# Changing a nanobody against a LuxR-type domain

The target, an HTH luxR-type domain-containing protein from Cyanophyceae: MLILTKREAEVLFWIAKDKSNAGIAKVLGCSEGTIRKHLKPLYEKLGVQTRTGAVMVTLTKLGLLIR

The starting binder, a nanobody of 126 residues: QVQLVESGGGLVQAGGSLRLSCAVSGRTSSIRAVGWFRQAPGKEREFVATIIWSTGRTLYADSVKGRFTISRDTAKNMVFLQMNSLKIEDTALYYCAVNQDPFPFGPLVLDAYDYWGQGTQVTVSS

A model of the two together, with the target as the first chain:
């Protein structure tokens, strides 16, 4: 089941846009460490272990929700 | 402004079925998703199911998957929740809600649901 917080959804959006953790931190106005803290809960909700896995789930299952 | 009116709640025995309806009116041109949520006394509001307006794609809570079916009628701006094999723990006030906010992944974000109905009570007895 995929119920995201607003912050998790923001992070995932920029992951799908191929931004680095540092790039996401800059866009969202926080530290890179703060971005990393959001990644574990996000990956768990997506059922993945890696950034590549998160991108694949987004492209295959969630792509229409981005737009 | 969007208005939502739920109907179809009632008293039903465990193992039985009910069909909830949600009529959506007002400024409906920007609907992204319509979802069902429920709240039992003393508990937090819980996600049940949502349907993506443009595609008809559905998402379900694990607790209802295989028993509940969300569907839509885009011409009438209605959404339905068919509830089968009802259990006592399904007893709750059921709300429909609309996501119009274009927030990324909005249909999956509880706080992105902008408009809510008053709710319809479902009571499952043994």
């Amino acid at each position: 089941m995929l119920i995201l917080t607003k912050r998790e959804a923001e992070v995932l959006f920029w992951i799908a846009k191929d931004k680095s953790n540092a790039g996401i931190a800059k866009v969202l106005g926080c530290s890179e460490g703060t971005i990393r803290k959001h990644l574990k809960p996000l990956y768990e909700k997506l059922g993945v272990q890696t950034r590549t896995g998160a991108v694949m789930v987004t492209l295959t299952k969630l792509g229409l929700l981005i737009r | 402004q969007v208005q939502l009116v739920e109907s179809g709640g009632g008293l039903v025995q465990a193992g039985g079925s009910l069909r909830l309806s949600c009529a959506v009116s007002g400024r409906t041109s920007s609907i992204r998703a319509v979802g069902w949520f429920r709240q039992a006394p003393g508990k937090e509001r819980e996600f049940v199911a949502t349907i993506i307006w443009s595609t008809g794609r559905t998402l379900y809570a694990d607790s209802v998957k295989g028993r509940f079916t969300i569907s839509r009628d885009t011409a009438k701006n209605m959404v339905f929740l068919q509830m089968n094999s009802l259990k006592i723990e399904d007893t709750a006030l059921y709300y429909c809600a609309v996501n119009q906010d274009p927030f990324p992944f909005g249909p999956l974000v509880l706080d992105a649901y902008d408009y809510w109905g008053q709710g319809t009570q479902v009571t499952v007895s043994s």

Numbering runs sequentially along each chain rather than following an antibody scheme. The target site is largely hydrophobic. It takes in the opening loop from M1 to T5, a helix face between K6 and A16, and a later helix and loop between V55 and L64. The nanobody approaches mainly through its CDR2 and CDR3 loops.

Every structure and binding outcome here is a computational prediction, and none comes from an assay.

## L108W

How is L108W expected to bind relative to the starting design? It is likely impaired.

In CDR3, L108 makes a backbone-to-backbone hydrogen bond with target L4 and rests against target L62 and L65. The tryptophan candidate has no reliable pose. Its large, rigid ring may not fit where leucine lets the two backbones meet.

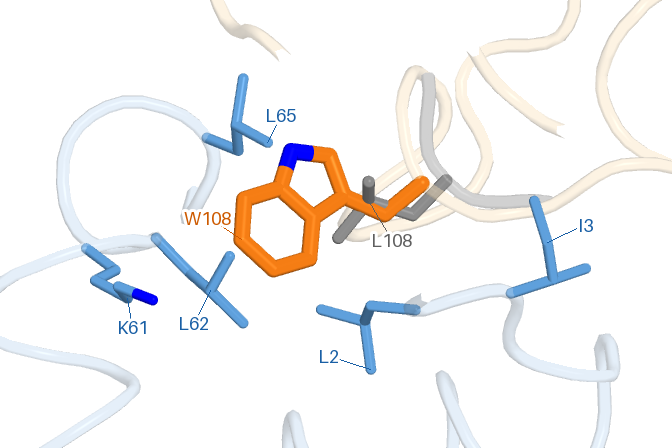
L108W near target L2, I3, K61, L62 and L65, with the old side chain gray, the new one orange and target residues blue. Throughout, dashed lines are the polar contacts of just the one model drawn; the discussion ignores those that don't recur across predictions.

## F103N

Which way does predicted binding move with F103N? Sharply upward, and this candidate becomes the running best.

F103 in CDR3 lies against target K6 and E10. Asparagine instead hydrogen-bonds to the backbone of target A9 and touches target F13. A small amide plausibly suits this charged edge better than a greasy ring does. CDR2 also resettles: I52 moves from target L65 to L62, T55 gains a hydrogen bond to the target L62 backbone, and R57 loses its bond to the target K61 backbone.

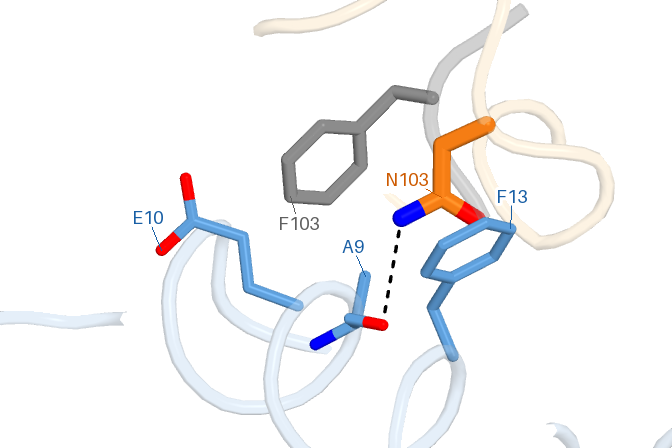
F103N near target A9, E10 and F13, with the old binder laid onto the new pose.

## S54R, L59D, P104D and F105W

Is a candidate with S54R, L59D, P104D and F105W expected to keep, gain or lose binding? It is likely to lose a great deal.

In CDR2, S54 grazes target L64 and the binder's L59 touches target K61. In CDR3, P104 rests on target F13, while F105 sits among target L12, F13, A16, T58, L59 and L62. No dependable pose emerges for the candidate. Aspartate beside an aromatic ring and extra bulk in that pocket are both suspects, but the four changes cannot be separated.

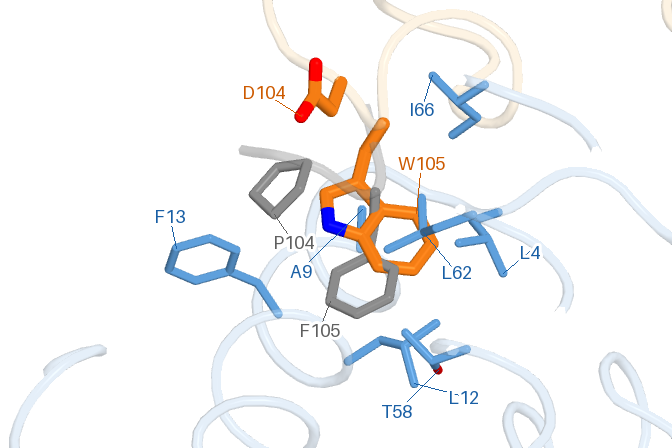
F105W and P104D near target L4, A9, L12, F13, T58, L62 and I66.

## F105L and L108A

What would you expect from F105L with L108A? Expect much weaker binding, probably.

F105 occupies the pocket between the target helices, and L108 covers target L2, L4 and L62. Both replacements remain hydrophobic but are smaller, and the complex cannot be modelled with confidence. Too little side chain may be left to fill the site.

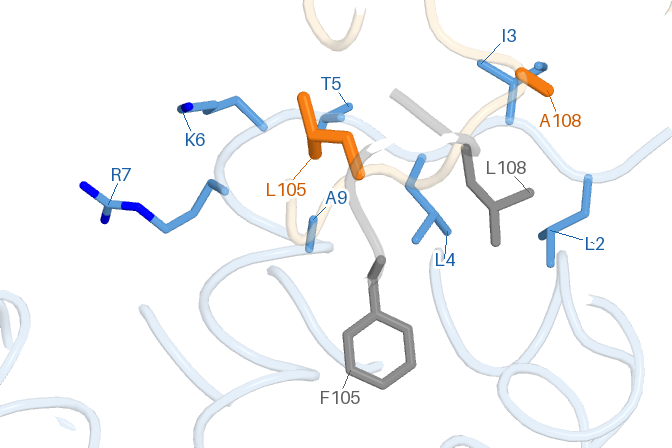
F105L and L108A on the earlier design's pose, near target L2 through R7 and A9.

## P107V

Is P107V a predicted gain, a loss or neutral? A large loss.

P107 in CDR3 only brushes target L62, yet the valine candidate finds no convincing pose. So light a contact does not explain the drop. Proline restricts the backbone, and it may hold the loop in shape between F105 and L108.

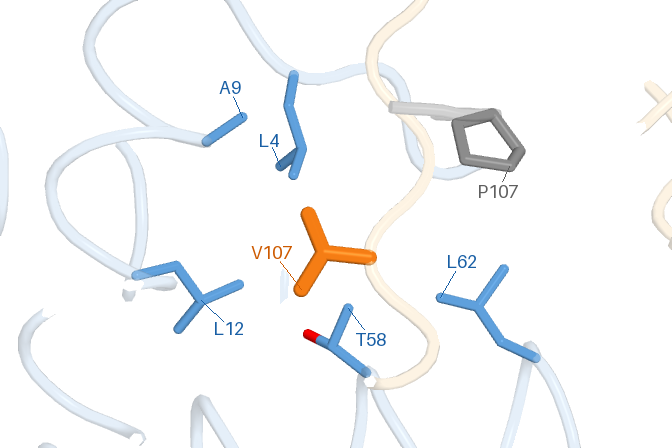
P107V on the earlier design's pose, near target L4, A9, L12, T58 and L62.

## P104L

How should P104L bind compared with the running best? It is likely to be severely impaired.

P104 lies against target F13, and with leucine the binder's placement becomes uncertain. Proline rings stack well on aromatic rings, and this one also constrains the backbone just before F105. Leucine's hydrophobicity apparently does not make up for those features.

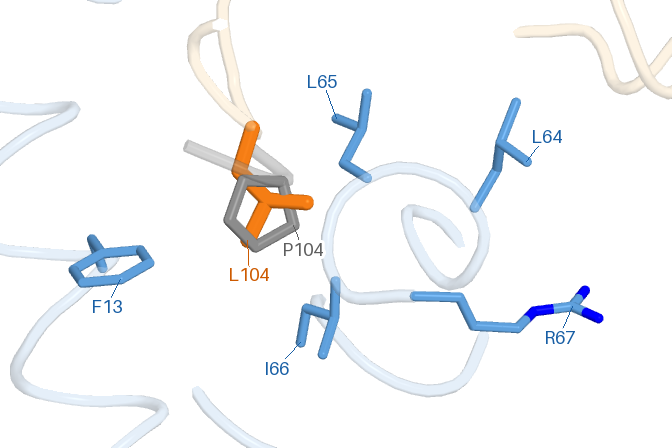
P104L near target F13, L64, L65, I66 and R67.

## T55Q

In which direction does T55Q move predicted binding? Steeply downward.

T55 in CDR2 hydrogen-bonds to the backbone of target L62 and sits against target G63. Glutamine keeps neither contact and only skims target L64, while the binder's R57 switches its hydrogen bond from the backbone of target T60 to that of K61. A long polar side chain seems poorly suited to this close approach.

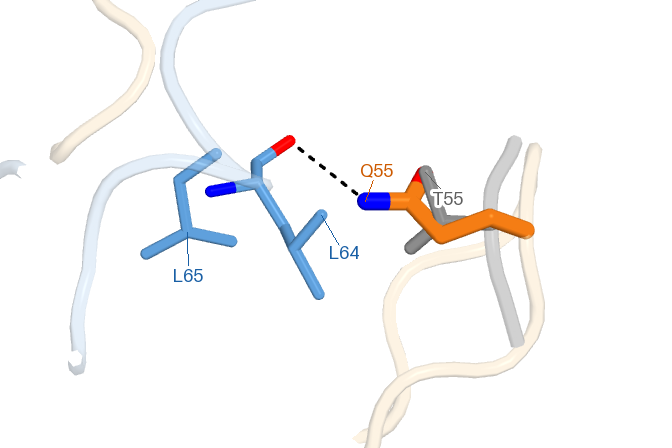
T55Q near target L64 and L65, with the old binder laid onto the new pose.

## I52Q, F105L, P107E and L108Q

Should binding hold, rise or fall with I52Q, F105L, P107E and L108Q? It is predicted to fall a long way.

All four original residues touch target L62, although P107 does so only lightly. The candidate surrounds that leucine with polar or charged groups and removes the F105 ring, and it yields no trustworthy pose. Lost hydrophobic packing is a reasonable explanation, though no single change can be blamed.

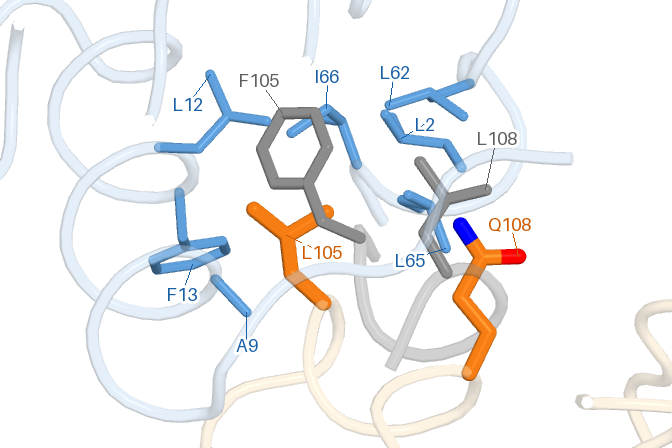
F105L and L108Q near target L2, A9, L12, F13, L62, L65 and I66.

## R32K and P107V

What would you expect if R32K and P107V were made together? Much weaker binding is likely.

R32 in CDR1 has no lasting target contact in the running best, and P107 just reaches target L62. The pair leaves the pose unresolved, as P107V does alone. Lysine evidently offers no rescue, but its own effect is unknown.

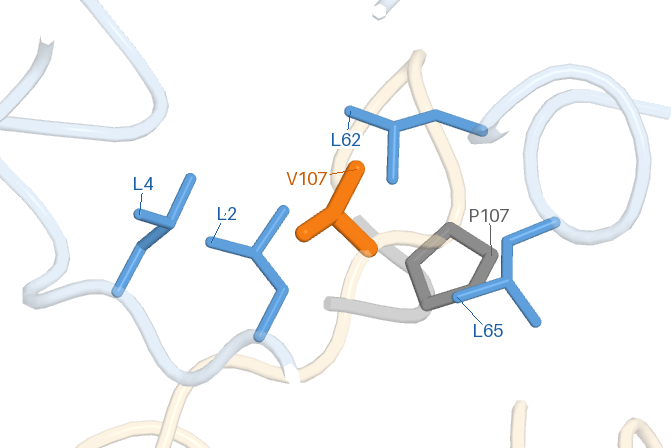
P107V near target L2, L4, L62 and L65.

## R57W, P104Y, F105V and L108V

Do R57W, P104Y, F105V and L108V add up to a gain, a loss or no difference? A large predicted loss.

R57 hydrogen-bonds to the target T60 backbone and lies along target L62, a reach that tryptophan is unlikely to reproduce. The other changes replace the proline on target F13 and shrink the two main hydrophobic side chains of CDR3. With no reliable pose, their shares of the loss remain unclear.

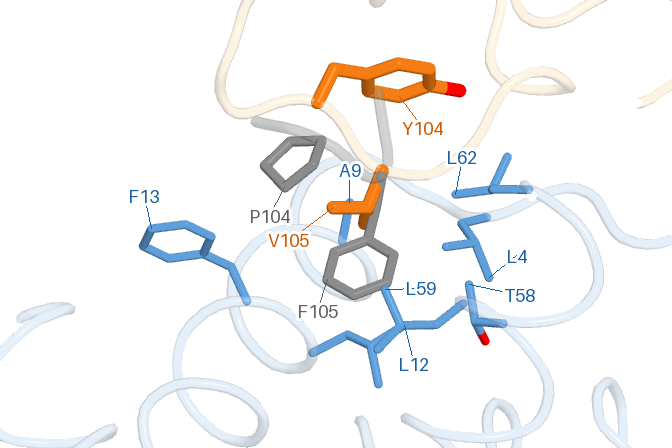
F105V and P104Y on the earlier design's pose, near target L4, A9, L12, F13, T58, L59 and L62.

## T55V and L110A

How is T55V with L110A expected to compare with the running best? Binding is likely improved, and both changes carry forward.

Valine has roughly threonine's shape without the hydroxyl. The binder's V55 gives up the hydrogen bond to target L62, keeps target G63 and adds packing on target L64. In CDR3, L110 rests on target I3, whereas alanine lightly touches target L2 and L4.

Elsewhere, R57 regains its bond to the target K61 backbone, Y60 pairs backbones with target M1, and F105 reaches target A9. The smaller A110 may let the binder settle closer, but the credit belongs to the pair.

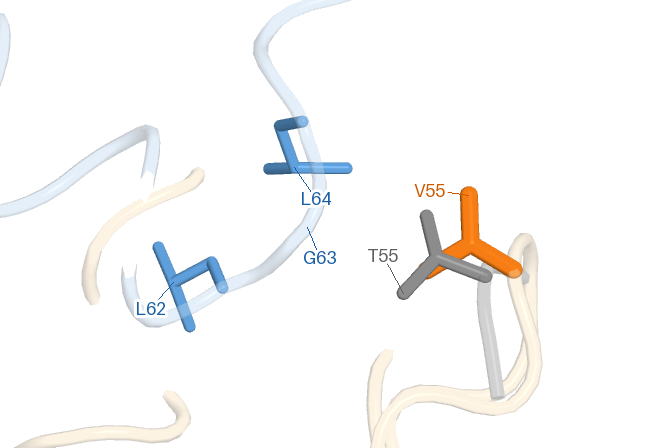
T55V near target L62, G63 and L64.

## P107V on the updated binder

Which way does P107V move predicted binding in this setting? Far downward.

P107 now packs against target L62, while valine only grazes target L64. This time there is a pose to inspect. P104 and F105 pick up target I66, framework residues F37 and F47 lose target L2, and the binder's V55 loses target L64. These widespread shifts support the idea that the proline helps position the whole interface.

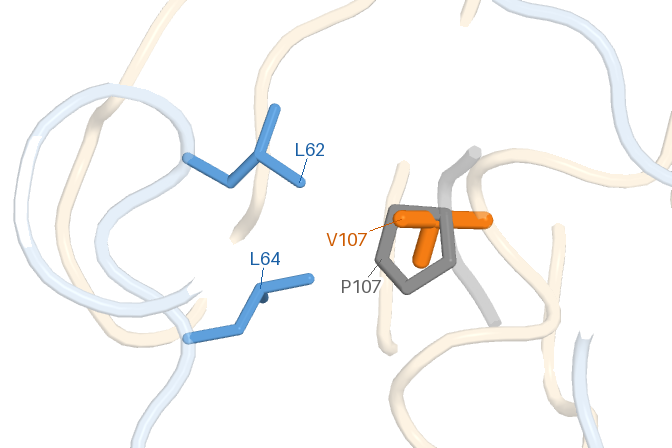
P107V near target L62 and L64.

## V55F and F105V

Is the candidate with V55F and F105V expected to keep, gain or lose binding? It is likely to lose heavily.

The binder's V55 fits against target G63 and L64, and F105 contacts target A9, L12, F13, T58 and L59. Exchanging the two residue types leaves no credible pose. The ring may crowd the target loop, valine may underfill the pocket, or both.

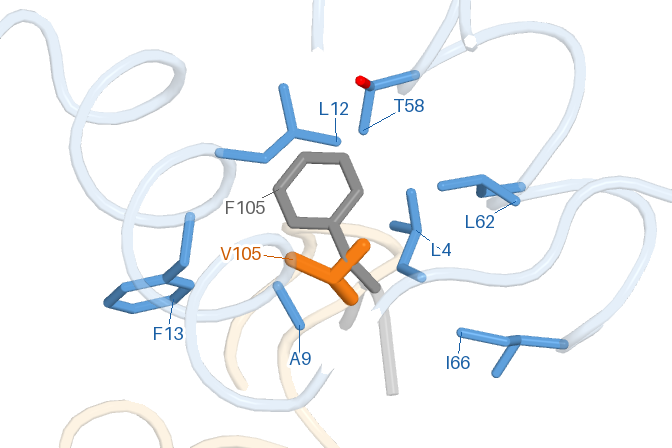
F105V near target L4, A9, L12, F13, T58, L62 and I66.

## I52V

What would you expect from I52V? Expect roughly unchanged binding, so the running best keeps its isoleucine.

Both side chains pack against target L62 from CDR2. Valine is one carbon smaller but has the same branching near the backbone, which seems sufficient here.

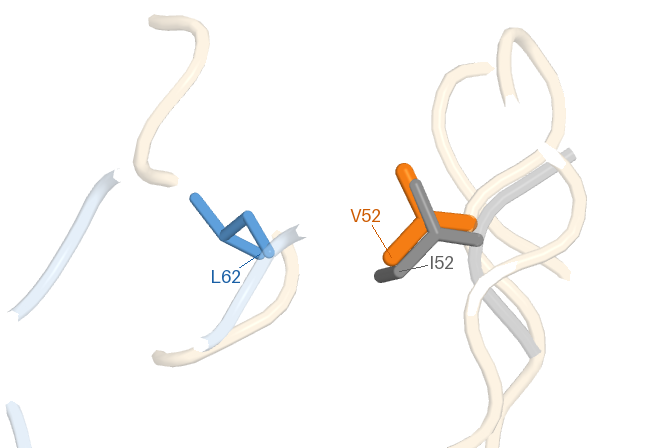
I52V beside target L62.

## F105L

Does F105L alone count as a gain, a loss or neutral? A large predicted loss.

F105 spans target A9, L12 and F13 on one helix and target T58 and L59 on the other. With leucine, no well-defined pose is found. Because this change stands alone, it suggests that hydrophobicity is not enough and that the pocket needs the breadth of phenylalanine's flat ring.

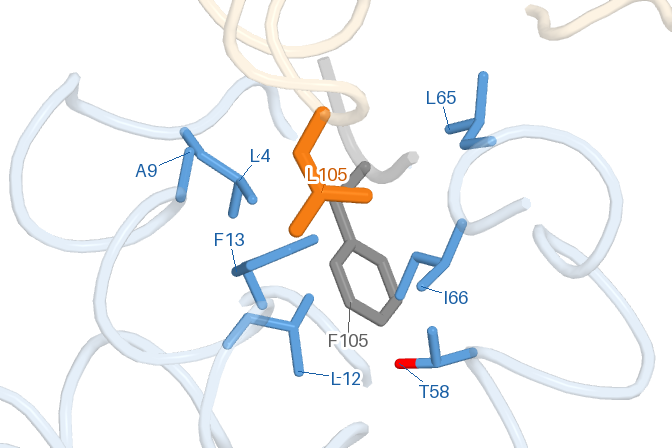
F105L near target L4, A9, L12, F13, T58, L65 and I66.

## R57I, F105R, A110F and Y113F

What binding is expected with R57I, F105R, A110F and Y113F, relative to the running best? It is likely to be badly impaired.

Isoleucine cannot make the side-chain hydrogen bonds that R57 offers the backbone of target T60 and K61. F105R brings a charge to the hydrophobic pocket. A110 and Y113, both in CDR3, lightly touch target L2, and A110F adds considerable bulk there. The candidate has no dependable pose, and several of these changes could be responsible.

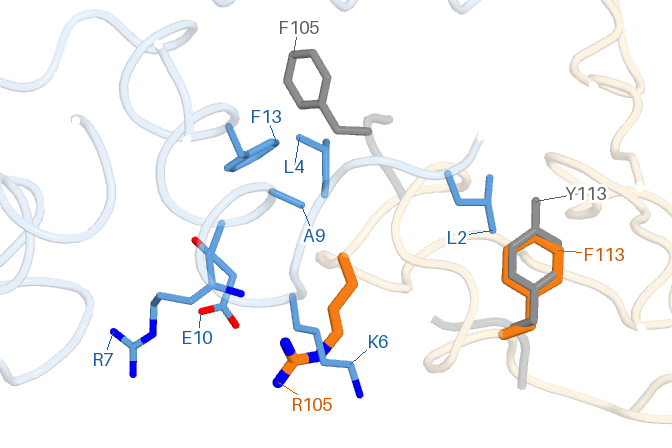
F105R and Y113F on the earlier design's pose, near target L2, L4, K6, R7, A9, E10 and F13.

## N103Q, F105L, L108W and Y113R

Where does predicted binding go with N103Q, F105L, L108W and Y113R? Sharply down.

N103Q lengthens the amide that bonds to the target A9 backbone, and Y113R places a charge near target L2. F105L shrinks the pocket residue, while L108W enlarges the one that pairs backbones with target I3 and L4. The pose is again uncertain. Since F105L and L108W each fare poorly alone, little can be learned about the other two.

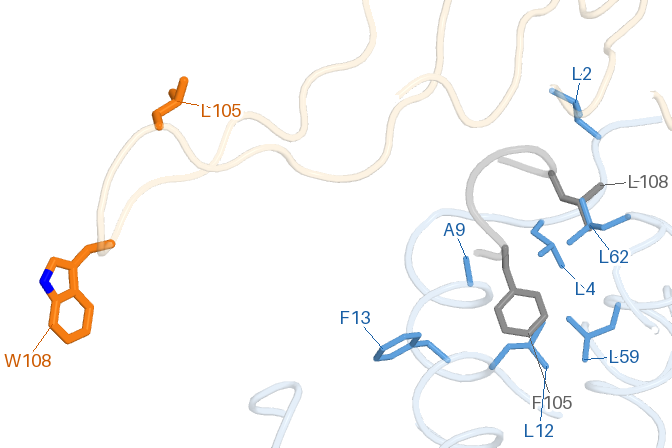
F105L and L108W on the earlier design's pose, near target L2, L4, A9, L12, F13, L59 and L62.

## I52V, T58A, Q100T and G106A

Should a binder with I52V, T58A, Q100T and G106A keep, gain or lose binding? It is likely to gain, and it becomes the running best.

V52 touches target L62 more lightly than isoleucine does. The binder's position 58 in CDR2, and positions 100 and 106 in CDR3, have no persistent target contact before or after. A110 and Y113 now pack on target L2, while Y60 loses its bond to target M1 and N103 leaves target F13.

These contacts do not clearly explain the gain. I52V alone is about neutral, so the other changes probably contribute, perhaps through loop shape. Alanine could stiffen CDR3 in place of glycine, for example, but no candidate isolates that effect.

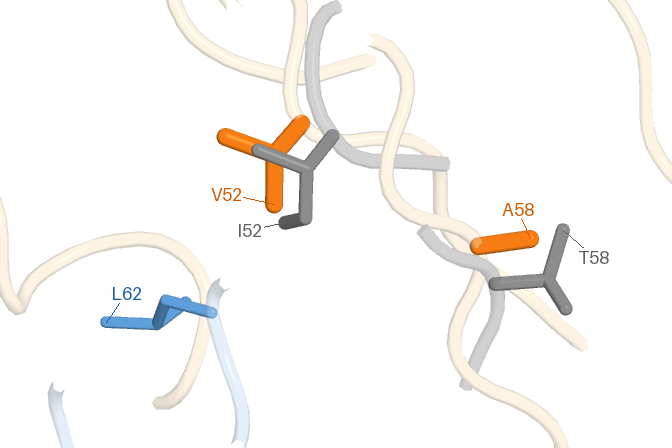
I52V and T58A, with target L62 shown.

## The final design

The overall best carries I52V, T55V, T58A, Q100T, F103N, G106A and L110A. It is predicted to bind far better than the start, with a confidently modelled interface.

Its sequence: QVQLVESGGGLVQAGGSLRLSCAVSGRTSSIRAVGWFRQAPGKEREFVATIVWSVGRALYADSVKGRFTISRDTAKNMVFLQMNSLKIEDTALYYCAVNTDPNPFAPLVADAYDYWGQGTQVTVSS

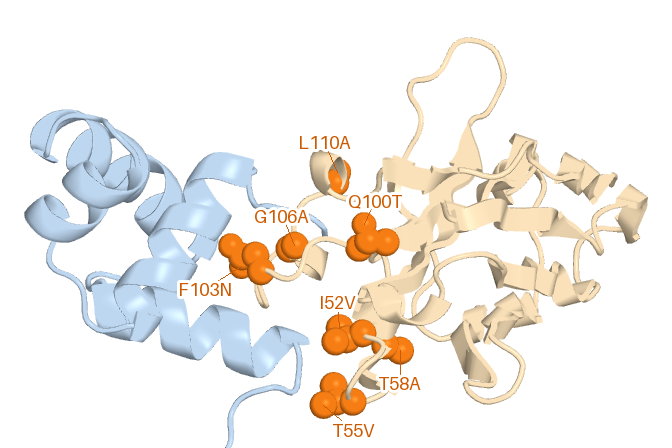
The whole final complex, with the target pale blue, the binder pale orange and side chains that differ from the start as orange spheres.

## What this target wants from a binder

The predictions favor a well-shaped hydrophobic CDR3 with a polar edge. F105 fills the pocket formed by target A9, L12, F13, A16, T58 and L59. L108 packs on target L4, T58 and L62 while pairing backbones with target I3 and L4. Prolines are preferred at binder positions 104 and 107, against target F13 and L62, and asparagine at 103 supplies a hydrogen bond to the target A9 backbone.

Around this core, the modelled interface uses R57 to bond with the backbone of target T60 and K61, and compact, branched side chains at binder positions 52 and 55. Framework residues F37 and F47 join A110 and Y113 around target L2, while V109 and D111 lie against target K6.

The predictions argue against leucine at binder position 105, tryptophan at 108, glutamine at 55, leucine at 104 and valine at 107. Every other replacement of F105 or L108 also fares poorly, though only in combinations. Even a lightly touching residue deserves care when it may be holding the loop in shape.